# Mutating a minibinder against avian ribonuclease H

The target, ribonuclease H from Neognathae (possibly a single domain of it): MIRKLESQGVVSKARSPFNSPIWPVRKSSGEWRLTVDYRALNEVTPPLSAAVPDMLELQYELESKAAKWYATIDIANAFFSIPLAAECRAQFAFTWKGIQYTWNRLPQGWKHSPTICHGLIQTALEKGEAPEHLQYIDDIIVWGNTAGEVLEKGEKIIQILLKAGFAISEVK

The starting binder, 65 residues long: SKRKILISLIVRITYLKLAIYETEAEISSTKPGSEIWKKLNVLLEQLEDELEFMRNKLDEFYANQ

Folding the sequences together gives this model.
Amino acid sequence: MIRKLESQGVVSKARSPFNSPIWPVRKSSGEWRLTVDYRALNEVTPPLSAAVPDMLELQYELESKAAKWYATIDIANAFFSIPLAAECRAQFAFTWKGIQYTWNRLPQGWKHSPTICHGLIQTALEKGEAPEHLQYIDDIIVWGNTAGEVLEKGEKIIQILLKAGFAISEVK
Amino acid sequence: SKRKILISLIVRITYLKLAIYETEAEISSTKPGSEIWKKLNVLLEQLEDELEFMRNKLDEFYANQ
């Protein structure tokens, strides 16, 4: 697991005065998930709650578009596509099997990661003059009155995201 | 209607993705091994399972068009 992340450039061996404890958790599937204790780092960050919509409000907003067709665009590994600033990496150090590592990419589980991801994608879409859409972190919704219109809008957004360095997992 | 079904699938998937991110942030802000931490990890797994289920339902919806 850590070896795969290192080979992908997501983490690197490091020496840092900081260290966040890690805790592997076994899923019911038998797979392992790595959790990191970011309590010290998370104390100075605002909560993400402002970005989580009420389901009824989102339902209402989508229905109000007066459109027949809707699609979503899912960005593959959005956080790991975003470099963590080099001056910040030491603060995210962790130890596994006696070796210290840092994250080179936006770490999952850190309180700020969704907010940073949302803002960078938003900026890329604005710079690329994306068609009208709704965005929730790495989830993008488009709509239109024909399937062709929605596909065309989605393709424009995909091109903008690819140019900005993101990979796309699924469309529609 | 098909339009309402599609919208409801999209809404649920969006909610689950955001709830997962919120839960991950809460886990990283909670004492490892505590009762709350354990409950949050169970919740995270449940949310991830439901997200996969709902994505499969959306795929089935599009395949039936």
């Amino acid at each position: 697991m850590i070896r795969k992340l290192e080979s992908q450039g997501v983490v690197s061996k490091a020496r840092s005065p900081f260290n966040s404890p890690i805790w592997p958790v076994r899923k019911s599937s038998g797979e392992w998930r790595l959790t990191v204790d970011y309590r010290a780092l998370n104390e100075v960050t605002p909560p993400l709650s402002a970005a989580v919509p009420d389901m009824l409000e989102l339902q209402y907003e989508l229905e109000s578009k007066a459109a027949k067709w809707y699609a979503t665009i899912d960005i593959a590994n959005a956080f790991f596509s975003i470099p963590l600033a080099a001056e910040c990496r030491a603060q995210f150090a962790f130890t596994w099997k006696g070796i210290q590592y840092t994250w080179n990419r936006l770490p999952q589980g850190w309180k700020h990661s969704p907010t940073i991801c949302h803002g960078l994608i938003q900026t890329a879409l604005e710079k690329g003059e994306a068609p009208e859409h709704l965005q929730y972190i790495d989830d993008i919704i488009v709509w239109g009155n024909t399937a062709g219109e929605v596909l065309e809008k989605g393709e424009k957004i995909i091109q903008i995201l690819l140019k900005a360095g993101f990979a796309i997992s699924e469309v529609k | 209607s098909k339009r309402k079904i599609l919208i409801s699938l999209i809404v649920r998937i969006t909610y689950l993705k955001l709830a997962i991110y919120e839960t991950e942030a809460e886990i990283s802000s909670t004492k490892p091994g505590s009762e709350i931490w354990k409950k949050l990890n169970v919740l995270l797994e449940q949310l991830e399972d439901e997200l996969e289920f709902m994505r499969n339902k959306l795929d089935e919806f599009y395949a039936n068009q």

The binder had two helices joined by a loop. Its first helix ran along a largely hydrophobic stretch of the target (Met55, Leu58, Leu62, Tyr70, Ile141), passed the acidic Asp74, Asp138 and Asp139, and ended near Tyr38 and Gly109. Its second helix faced the target's Val25, Arg33 and Lys172.

All structures and outcomes here were computed, and no affinity was measured. Mutations are always in the binder, and the partners a binder residue touches are always in the target.

## Step 1: p.Ile10Leu, p.Ser28Arg, p.Glu48Asp

Ile10 packed against Tyr70, Thr72 and Ile141, the binder's Ser28 hydrogen-bonded to Tyr38, Arg39, Asn42 and Gly109, and Glu48 formed salt bridges with Lys27 and Arg33. With these mutations, predicted affinity fell sharply. The complex could not be modelled with confidence, so the contacts offered no explanation.

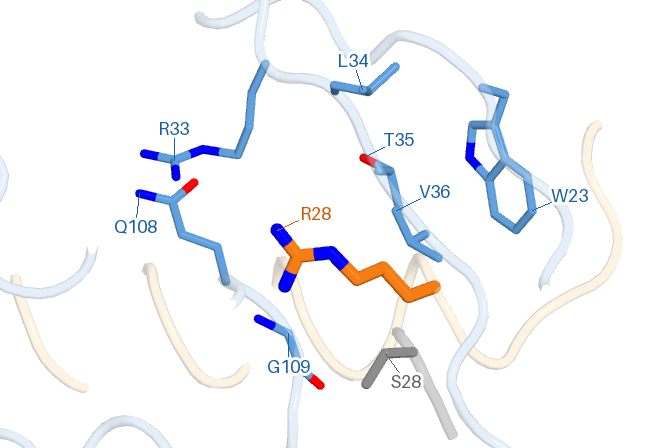
The p.Ser28Arg site near target Thr35, Val36, Gln108 and Gly109, with the old side chain gray, the new one orange and target residues blue. The close-ups each come from a single predicted structure, whose polar contacts are dashed; the discussion ignores those that don't recur across predictions.

## Step 2: p.Tyr15Arg

Tyr15 lay against Met55. The computed affinity showed no real departure from the starting design. Arginine also rested on Met55, its aliphatic stem probably standing in for the ring.

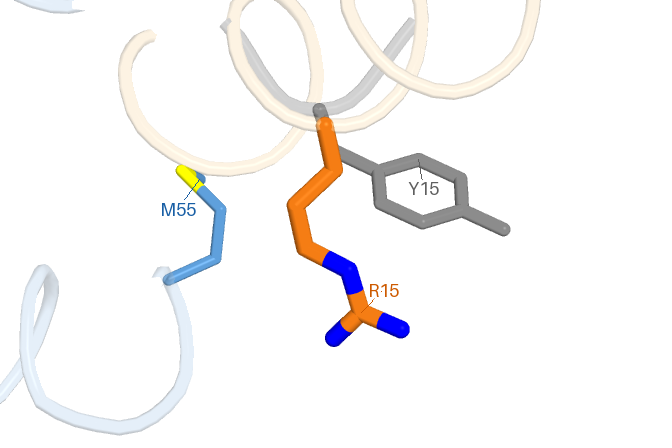
The p.Tyr15Arg site with target Met55.

## Step 3: p.Glu45Pro

Glu45 touched Lys27 and hydrogen-bonded to the target's Ser28. This variant was predicted to bind about as well as the starting design. Proline only grazed that serine, so the lost hydrogen bonds, and any strain on the helix, apparently mattered little.

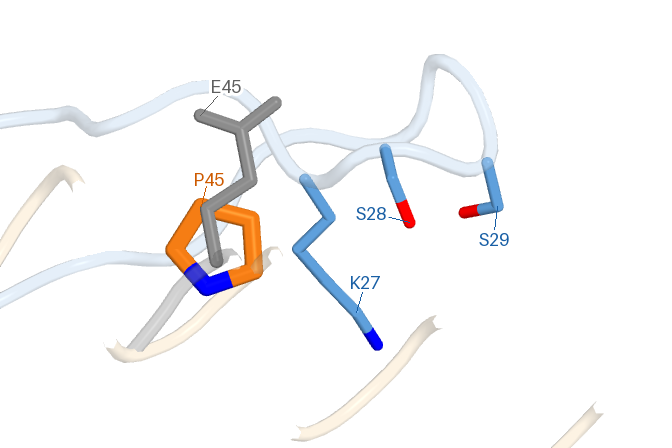
The p.Glu45Pro site with target Lys27, Ser28 and Ser29.

## Step 4: p.Ile7Leu, p.Glu24Trp, p.Ala25Val

Ile7 contacted Gln59, Leu62, Glu63 and Tyr70, Glu24 brushed Gly109, and Ala25 touched Lys111. Predicted affinity stayed about where it was. Leu7 kept all but Gln59, Val25 still met Lys111, and Trp24 reached Arg33, Thr35 and Gln108. The added contact brought no net gain.

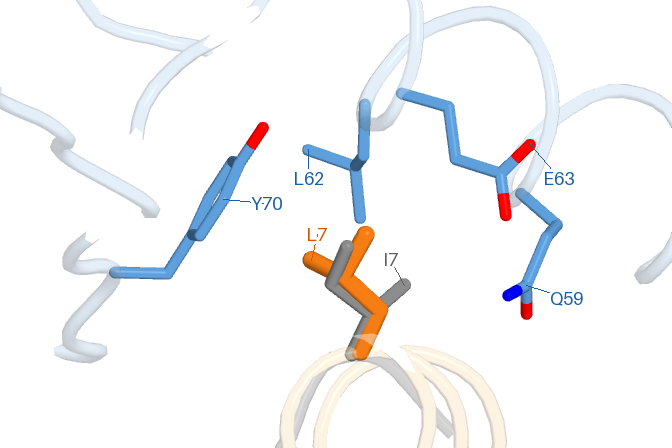
The p.Ile7Leu site with target Gln59, Leu62, Glu63 and Tyr70.

## Step 5: p.Leu44Phe

Leu44 leaned on Arg33. The prediction was essentially unchanged. Phenylalanine leaned on the same arginine, suggesting that either hydrophobic side chain could cover it.

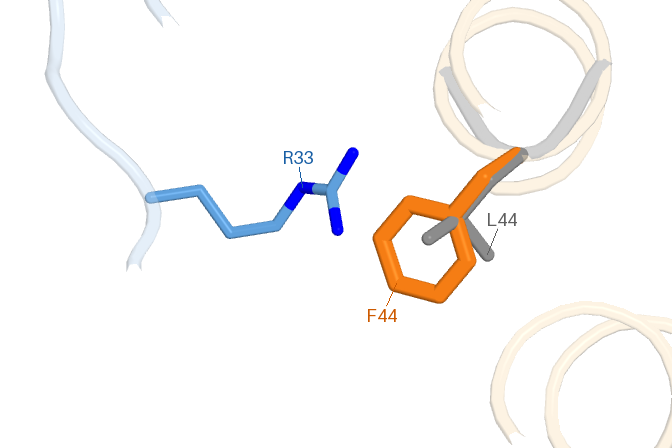
The p.Leu44Phe site with target Arg33.

## Step 6: p.Ser28Trp, p.Ser29Asp, p.Leu58Tyr

At the end of the first helix, the binder's Ser28 made its hydrogen bonds around Tyr38 and its Ser29 bonded to Asn42. In the second helix, Leu58 touched Lys172. The variant was a better binder in the prediction, and became the best design so far.

Trp28 kept the main-chain bond to Tyr38 and packed among Thr35, Val36, Trp103 and the loop from Pro107 to Trp110. Asp29 retained Asn42, and Tyr58 added a hydrogen bond to the backbone of Lys172. The indole plausibly filled space that serine had left empty, although no mutation was tested alone.

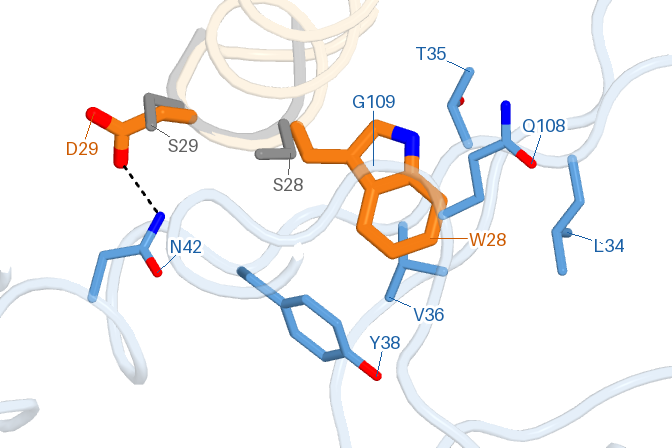
The p.Ser28Trp and p.Ser29Asp sites with target Thr35, Val36, Tyr38, Asn42, Gln108 and Gly109.

## Step 7: p.Arg3Ser, p.Ala25Arg, p.Lys31Ile

Arg3 hydrogen-bonded to Tyr70 and the backbone of Glu63 and Ala67, while Ala25 touched Lys111 and Lys31 touched Arg39. Predicted affinity fell. Ser3 hardly reached the target, whereas Arg25 and Ile31 kept their partners. Losing Arg3's bonds may have been the cost, but so may placing a positive charge beside Lys111.

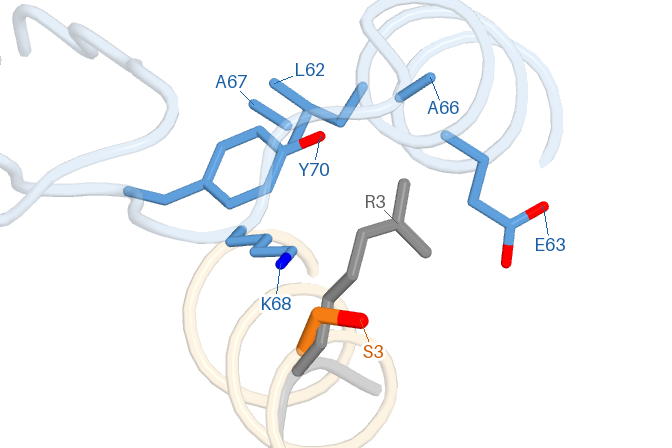
The p.Arg3Ser site with target Glu63, Ala67, Lys68 and Tyr70.

## Step 8: p.Asp29Ser, p.Asn41Glu, p.Tyr58Glu

Asp29 bonded to Asn42, Asn41 touched Val25 and bonded to Arg33, and Tyr58 bonded to the Lys172 backbone. The model indicated a decline from the best design so far. The restored Ser29 still bonded to Asn42, and Glu41 gained a salt bridge to Arg33 and a hydrogen bond to Thr35. Glu58, however, lost the backbone bond and Trp28 lost Trp110, which perhaps outweighed those gains.

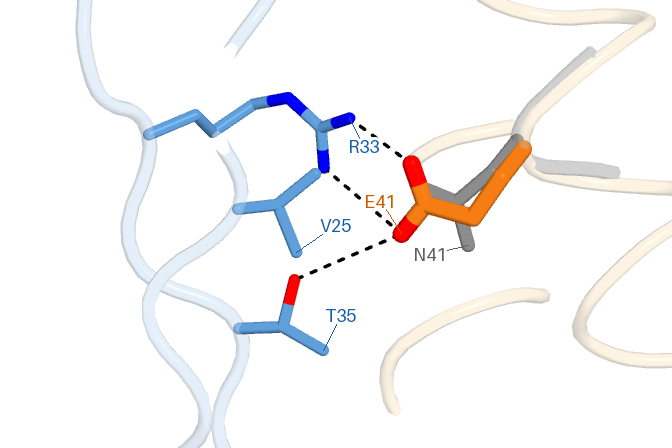
The p.Asn41Glu site with target Val25, Arg33 and Thr35.

## Step 9: p.Tyr62Lys

Tyr62 rested on Lys172, but no longer made the starting design's hydrogen bond to the Tyr70 backbone. This variant was predicted to be a far better binder and became the best design so far. Lys62 restored that bond and still touched Lys172. A flexible amine may reach a backbone carbonyl more easily than a rigid phenol, though this scarcely explained so large a gain.

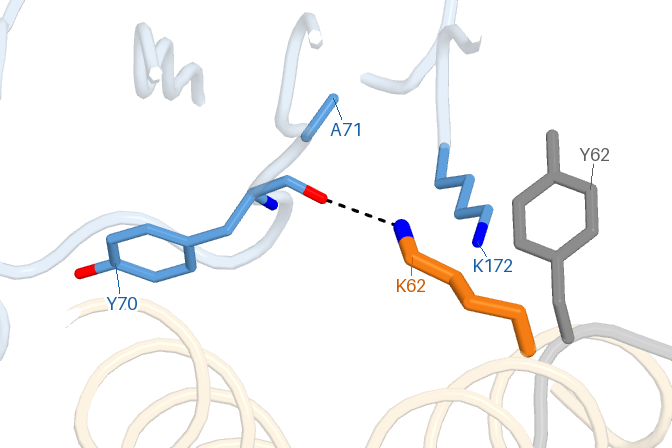
The p.Tyr62Lys site with target Tyr70, Ala71 and Lys172.

## Step 10: p.Leu6Asp, p.Glu48Gln, p.Tyr58Phe

Leu6 packed on Tyr70, Glu48 paired with Arg33, and Tyr58 bonded to the Lys172 backbone. Predicted affinity dropped steeply. Asp6 barely reached Tyr70, the uncharged Gln48 had no stable partner, and Phe58, lacking the hydroxyl, touched Lys172 without bonding. Each mutation removed an interaction, so any could have contributed.

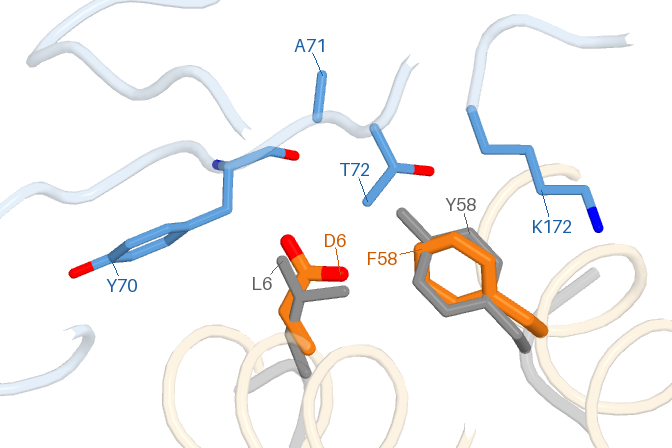
The p.Tyr58Phe and p.Leu6Asp sites with target Tyr70, Ala71, Thr72 and Lys172.

## Step 11: p.Leu6Phe, p.Ile7Arg, p.Ile10Phe

Leu6 and Ile7 shared Tyr70, Ile7 also met Leu62 and Glu63, and Ile10 sat on Thr72 and Ile141. The computed result was a large decline. Phe6 lost Tyr70, Arg7 hydrogen-bonded to it but left Glu63, and Phe10 spread onto Leu62 and Asp139. Further along, Tyr15, Leu18 and Tyr21 shed contacts, as if the bulkier side chains had unseated the helix.

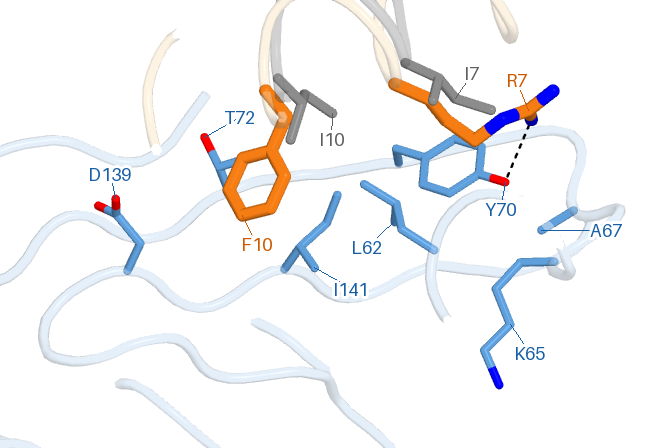
The p.Ile10Phe and p.Ile7Arg sites with target Leu62, Tyr70, Thr72, Asp139 and Ile141.

## Step 12: p.Leu6Met, p.Val11Glu, p.Lys17Arg

Leu6 touched Tyr70, Val11 lay on Met55, Leu58 and Gln59, and Lys17 paired with Asp138 and Asp139. The variant was predicted to be about as good as the best design so far. Met6 and Arg17 preserved their predecessors' chemistry and partners. Glu11 kept only Gln59, so valine's hydrophobic contacts were either worth little or compensated for.

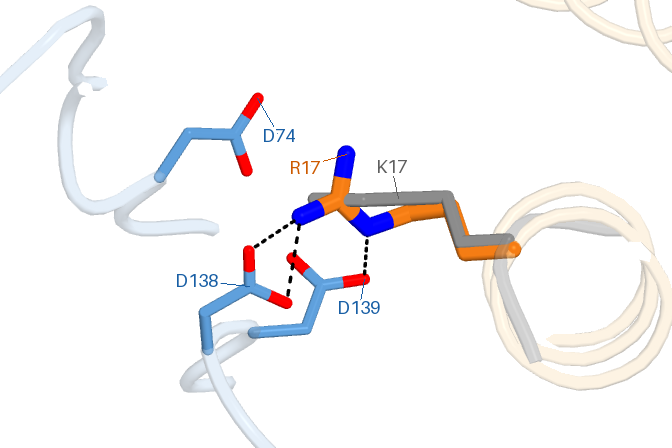
The p.Lys17Arg site with target Asp74, Asp138 and Asp139.

## Step 13: p.Arg12Ala, p.Glu48Val, p.Lys62Arg

Arg12 had no regular partner, Glu48 paired with Arg33, and Lys62 bonded to the Tyr70 backbone. Predicted affinity fell a long way. Ala12 and Val48 made no lasting contact, while Arg62 bonded to the backbone of both Tyr70 and Lys172. Every replacement of Glu48 had now accompanied a large loss, which suggested that its charge and reach mattered, though it was never changed alone.

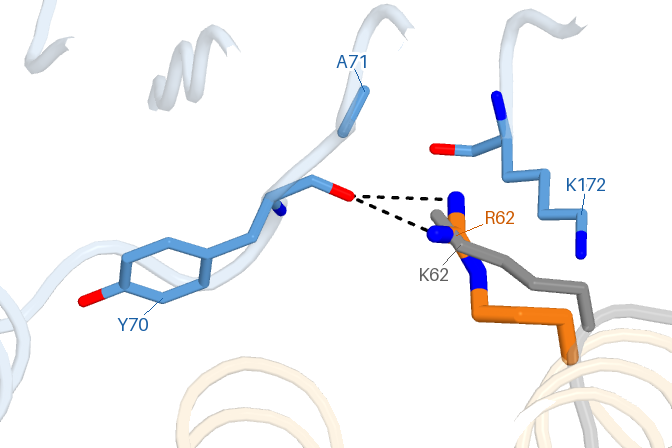
The p.Lys62Arg site with target Tyr70, Ala71 and Lys172.

## Step 14: p.Ile7Leu, p.Tyr21Gln, p.Glu24Ala

Ile7 met Leu62, Glu63 and Tyr70. Tyr21 packed against Phe79 and Ile137 and bonded to Asp138, and Glu24 bonded to Gln108. Modelled affinity declined. Leu7 kept its contacts, but Gln21 lost Asp138, Ala24 lost Gln108, and Trp28 slipped off Gln108 and Trp110. The damage probably lay at this end of the helix.

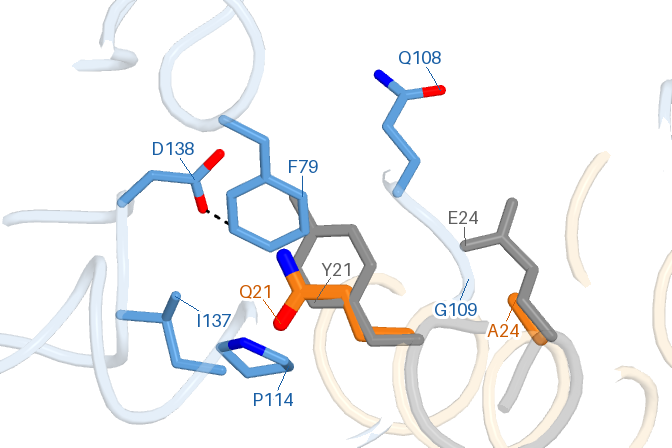
The p.Tyr21Gln and p.Glu24Ala sites with target Phe79, Gln108, Gly109, Ile137 and Asp138.

## Step 15: p.Ile7His, p.Thr14Val, p.Tyr15Ile

Ile7 had the same partners, Thr14 touched Leu58 and Tyr136, and Tyr15 touched Met55. The variant was predicted to be a worse binder. Val14 and Ile15 kept those contacts, while His7 gave up Glu63 and hydrogen-bonded to Tyr70, as Arg7 had. A polar residue may have suited this greasy spot poorly, though Leu18 also lost Tyr136.

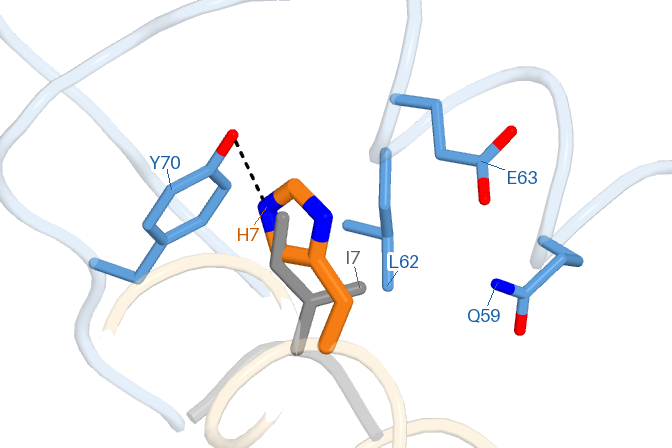
The p.Ile7His site with target Gln59, Leu62, Glu63 and Tyr70.

## Step 16: p.Lys4Asn

Lys4 made no persistent contact with the target. Predicted affinity held steady. Asparagine made none either, as would fit a position outside the interface.

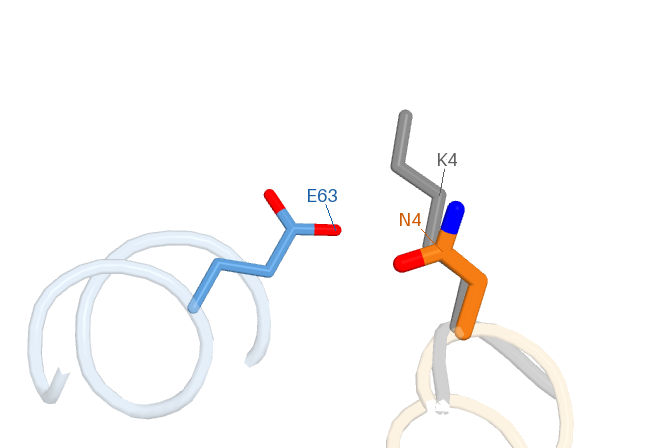
The p.Lys4Asn site with target Glu63.

## Step 17: p.Val11Phe, p.Thr14Ile, p.Asn41Ile

Val11 lay on Met55, Leu58 and Gln59, Thr14 on Leu58 and Tyr136, and Asn41 on Val25. The prediction improved, making this the best design so far. Phe11 kept valine's partners and reached Leu62 and Ile141. Ile14 packed against Met55, Tyr136 and Asp139, and Ile41 stayed on Val25. Fuller hydrophobic coverage was the likely reason, with the share of each mutation unresolved.

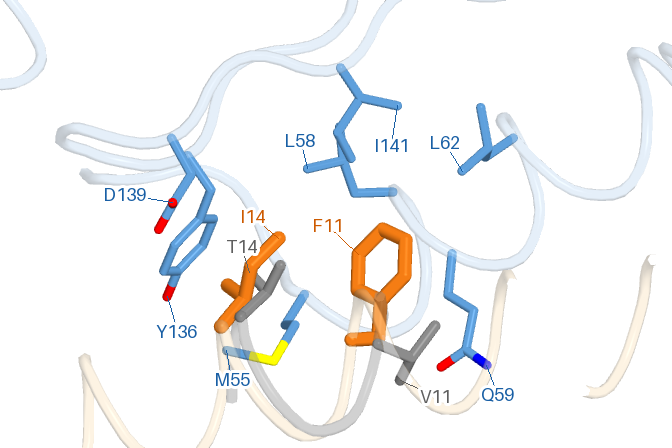
The p.Val11Phe and p.Thr14Ile sites with target Met55, Leu58, Leu62, Tyr136 and Ile141.

## Step 18: p.Phe11Val, p.Leu18Glu, p.Lys62Arg

Phe11 spanned the patch from Met55 to Ile141, Leu18 packed on Met55 and Tyr136, and Lys62 bonded to the Tyr70 backbone. The variant was expected to bind less well. Val11 lost Leu62 and Ile141, Glu18 bonded to Tyr136 but left Met55, and Arg62 again added the Lys172 backbone. The new hydrogen bonds apparently did not repay the lost packing.

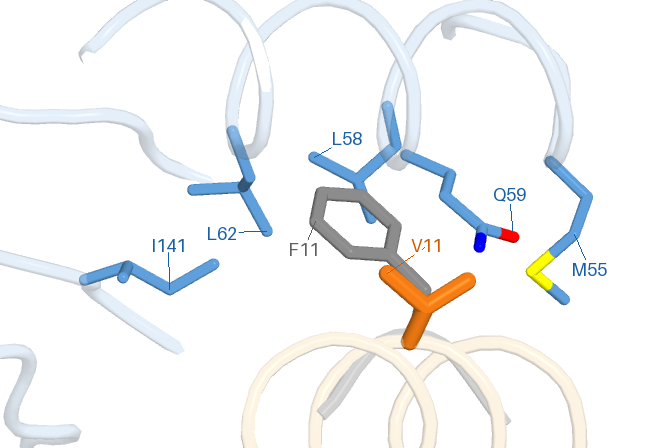
The p.Phe11Val site with target Met55, Leu58, Gln59, Leu62 and Ile141.

## Step 19: p.Phe11Val, p.Leu18Thr, p.Lys62Arg

Phe11, Leu18 and Lys62 started with the same contacts as in the previous step. Predicted affinity fell. Val11 touched only Met55 and Gln59, Thr18 only Tyr136, and Arg62 bonded as before. Thr18 was uncharged, so Glu18's charge could not account for both losses. Thinner packing or the shared Arg62 could.

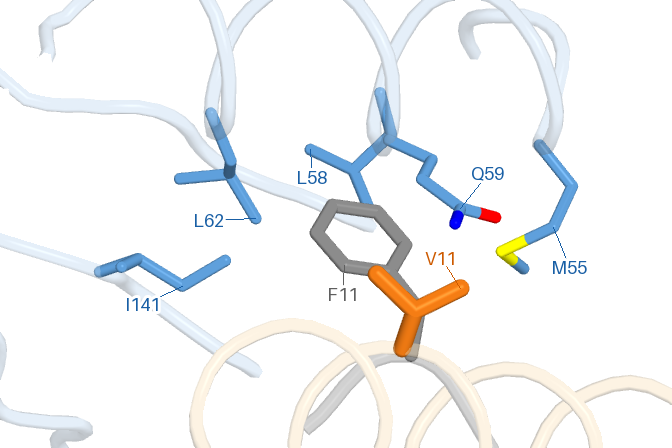
The p.Phe11Val site with target Met55, Leu58, Gln59, Leu62 and Ile141.

## The final design

The best design came from step 17 and was predicted to bind far better than the start, with a confidently modelled interface. It carried p.Val11Phe, p.Thr14Ile, p.Ser28Trp, p.Ser29Asp, p.Asn41Ile, p.Leu58Tyr and p.Tyr62Lys.

Its sequence: SKRKILISLIFRIIYLKLAIYETEAEIWDTKPGSEIWKKLIVLLEQLEDELEFMRNKYDEFKANQ

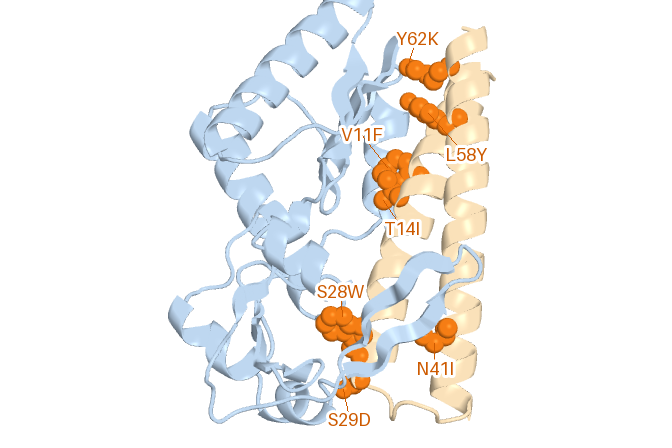
The final complex, with the target pale blue, the binder pale orange and side chains that differ from the start as orange spheres.

## What this target wants from a binder

The predictions favored a hydrophobic face on the binder's first helix: aliphatic side chains at 6, 7 and 10, and Phe11, Ile14 and Leu18 over the target's Met55 and its neighbors. They also favored a large aromatic at 28, against the target's Tyr38 and the loop around Gly109.

Polar anchors in the favored designs were Arg3 at the Glu63 backbone, a positive residue at 17 facing the aspartates, Tyr21 at Asp138, Glu24 at Gln108, Glu48 at Arg33, and Tyr58 and Lys62 at the backbone of Lys172 and Tyr70, respectively. Only Lys62 was shown to help on its own. Binder positions 4, 15, 44 and 45 tolerated the single changes tried.

The predictions argued against replacing Glu48 or Ile10, putting polar residues at 7 or 18, shortening Arg3, removing the Tyr58 hydroxyl, or using arginine at 62, although all these warnings came from combined mutations. An extra hydrogen bond or salt bridge was no assurance of better predicted binding.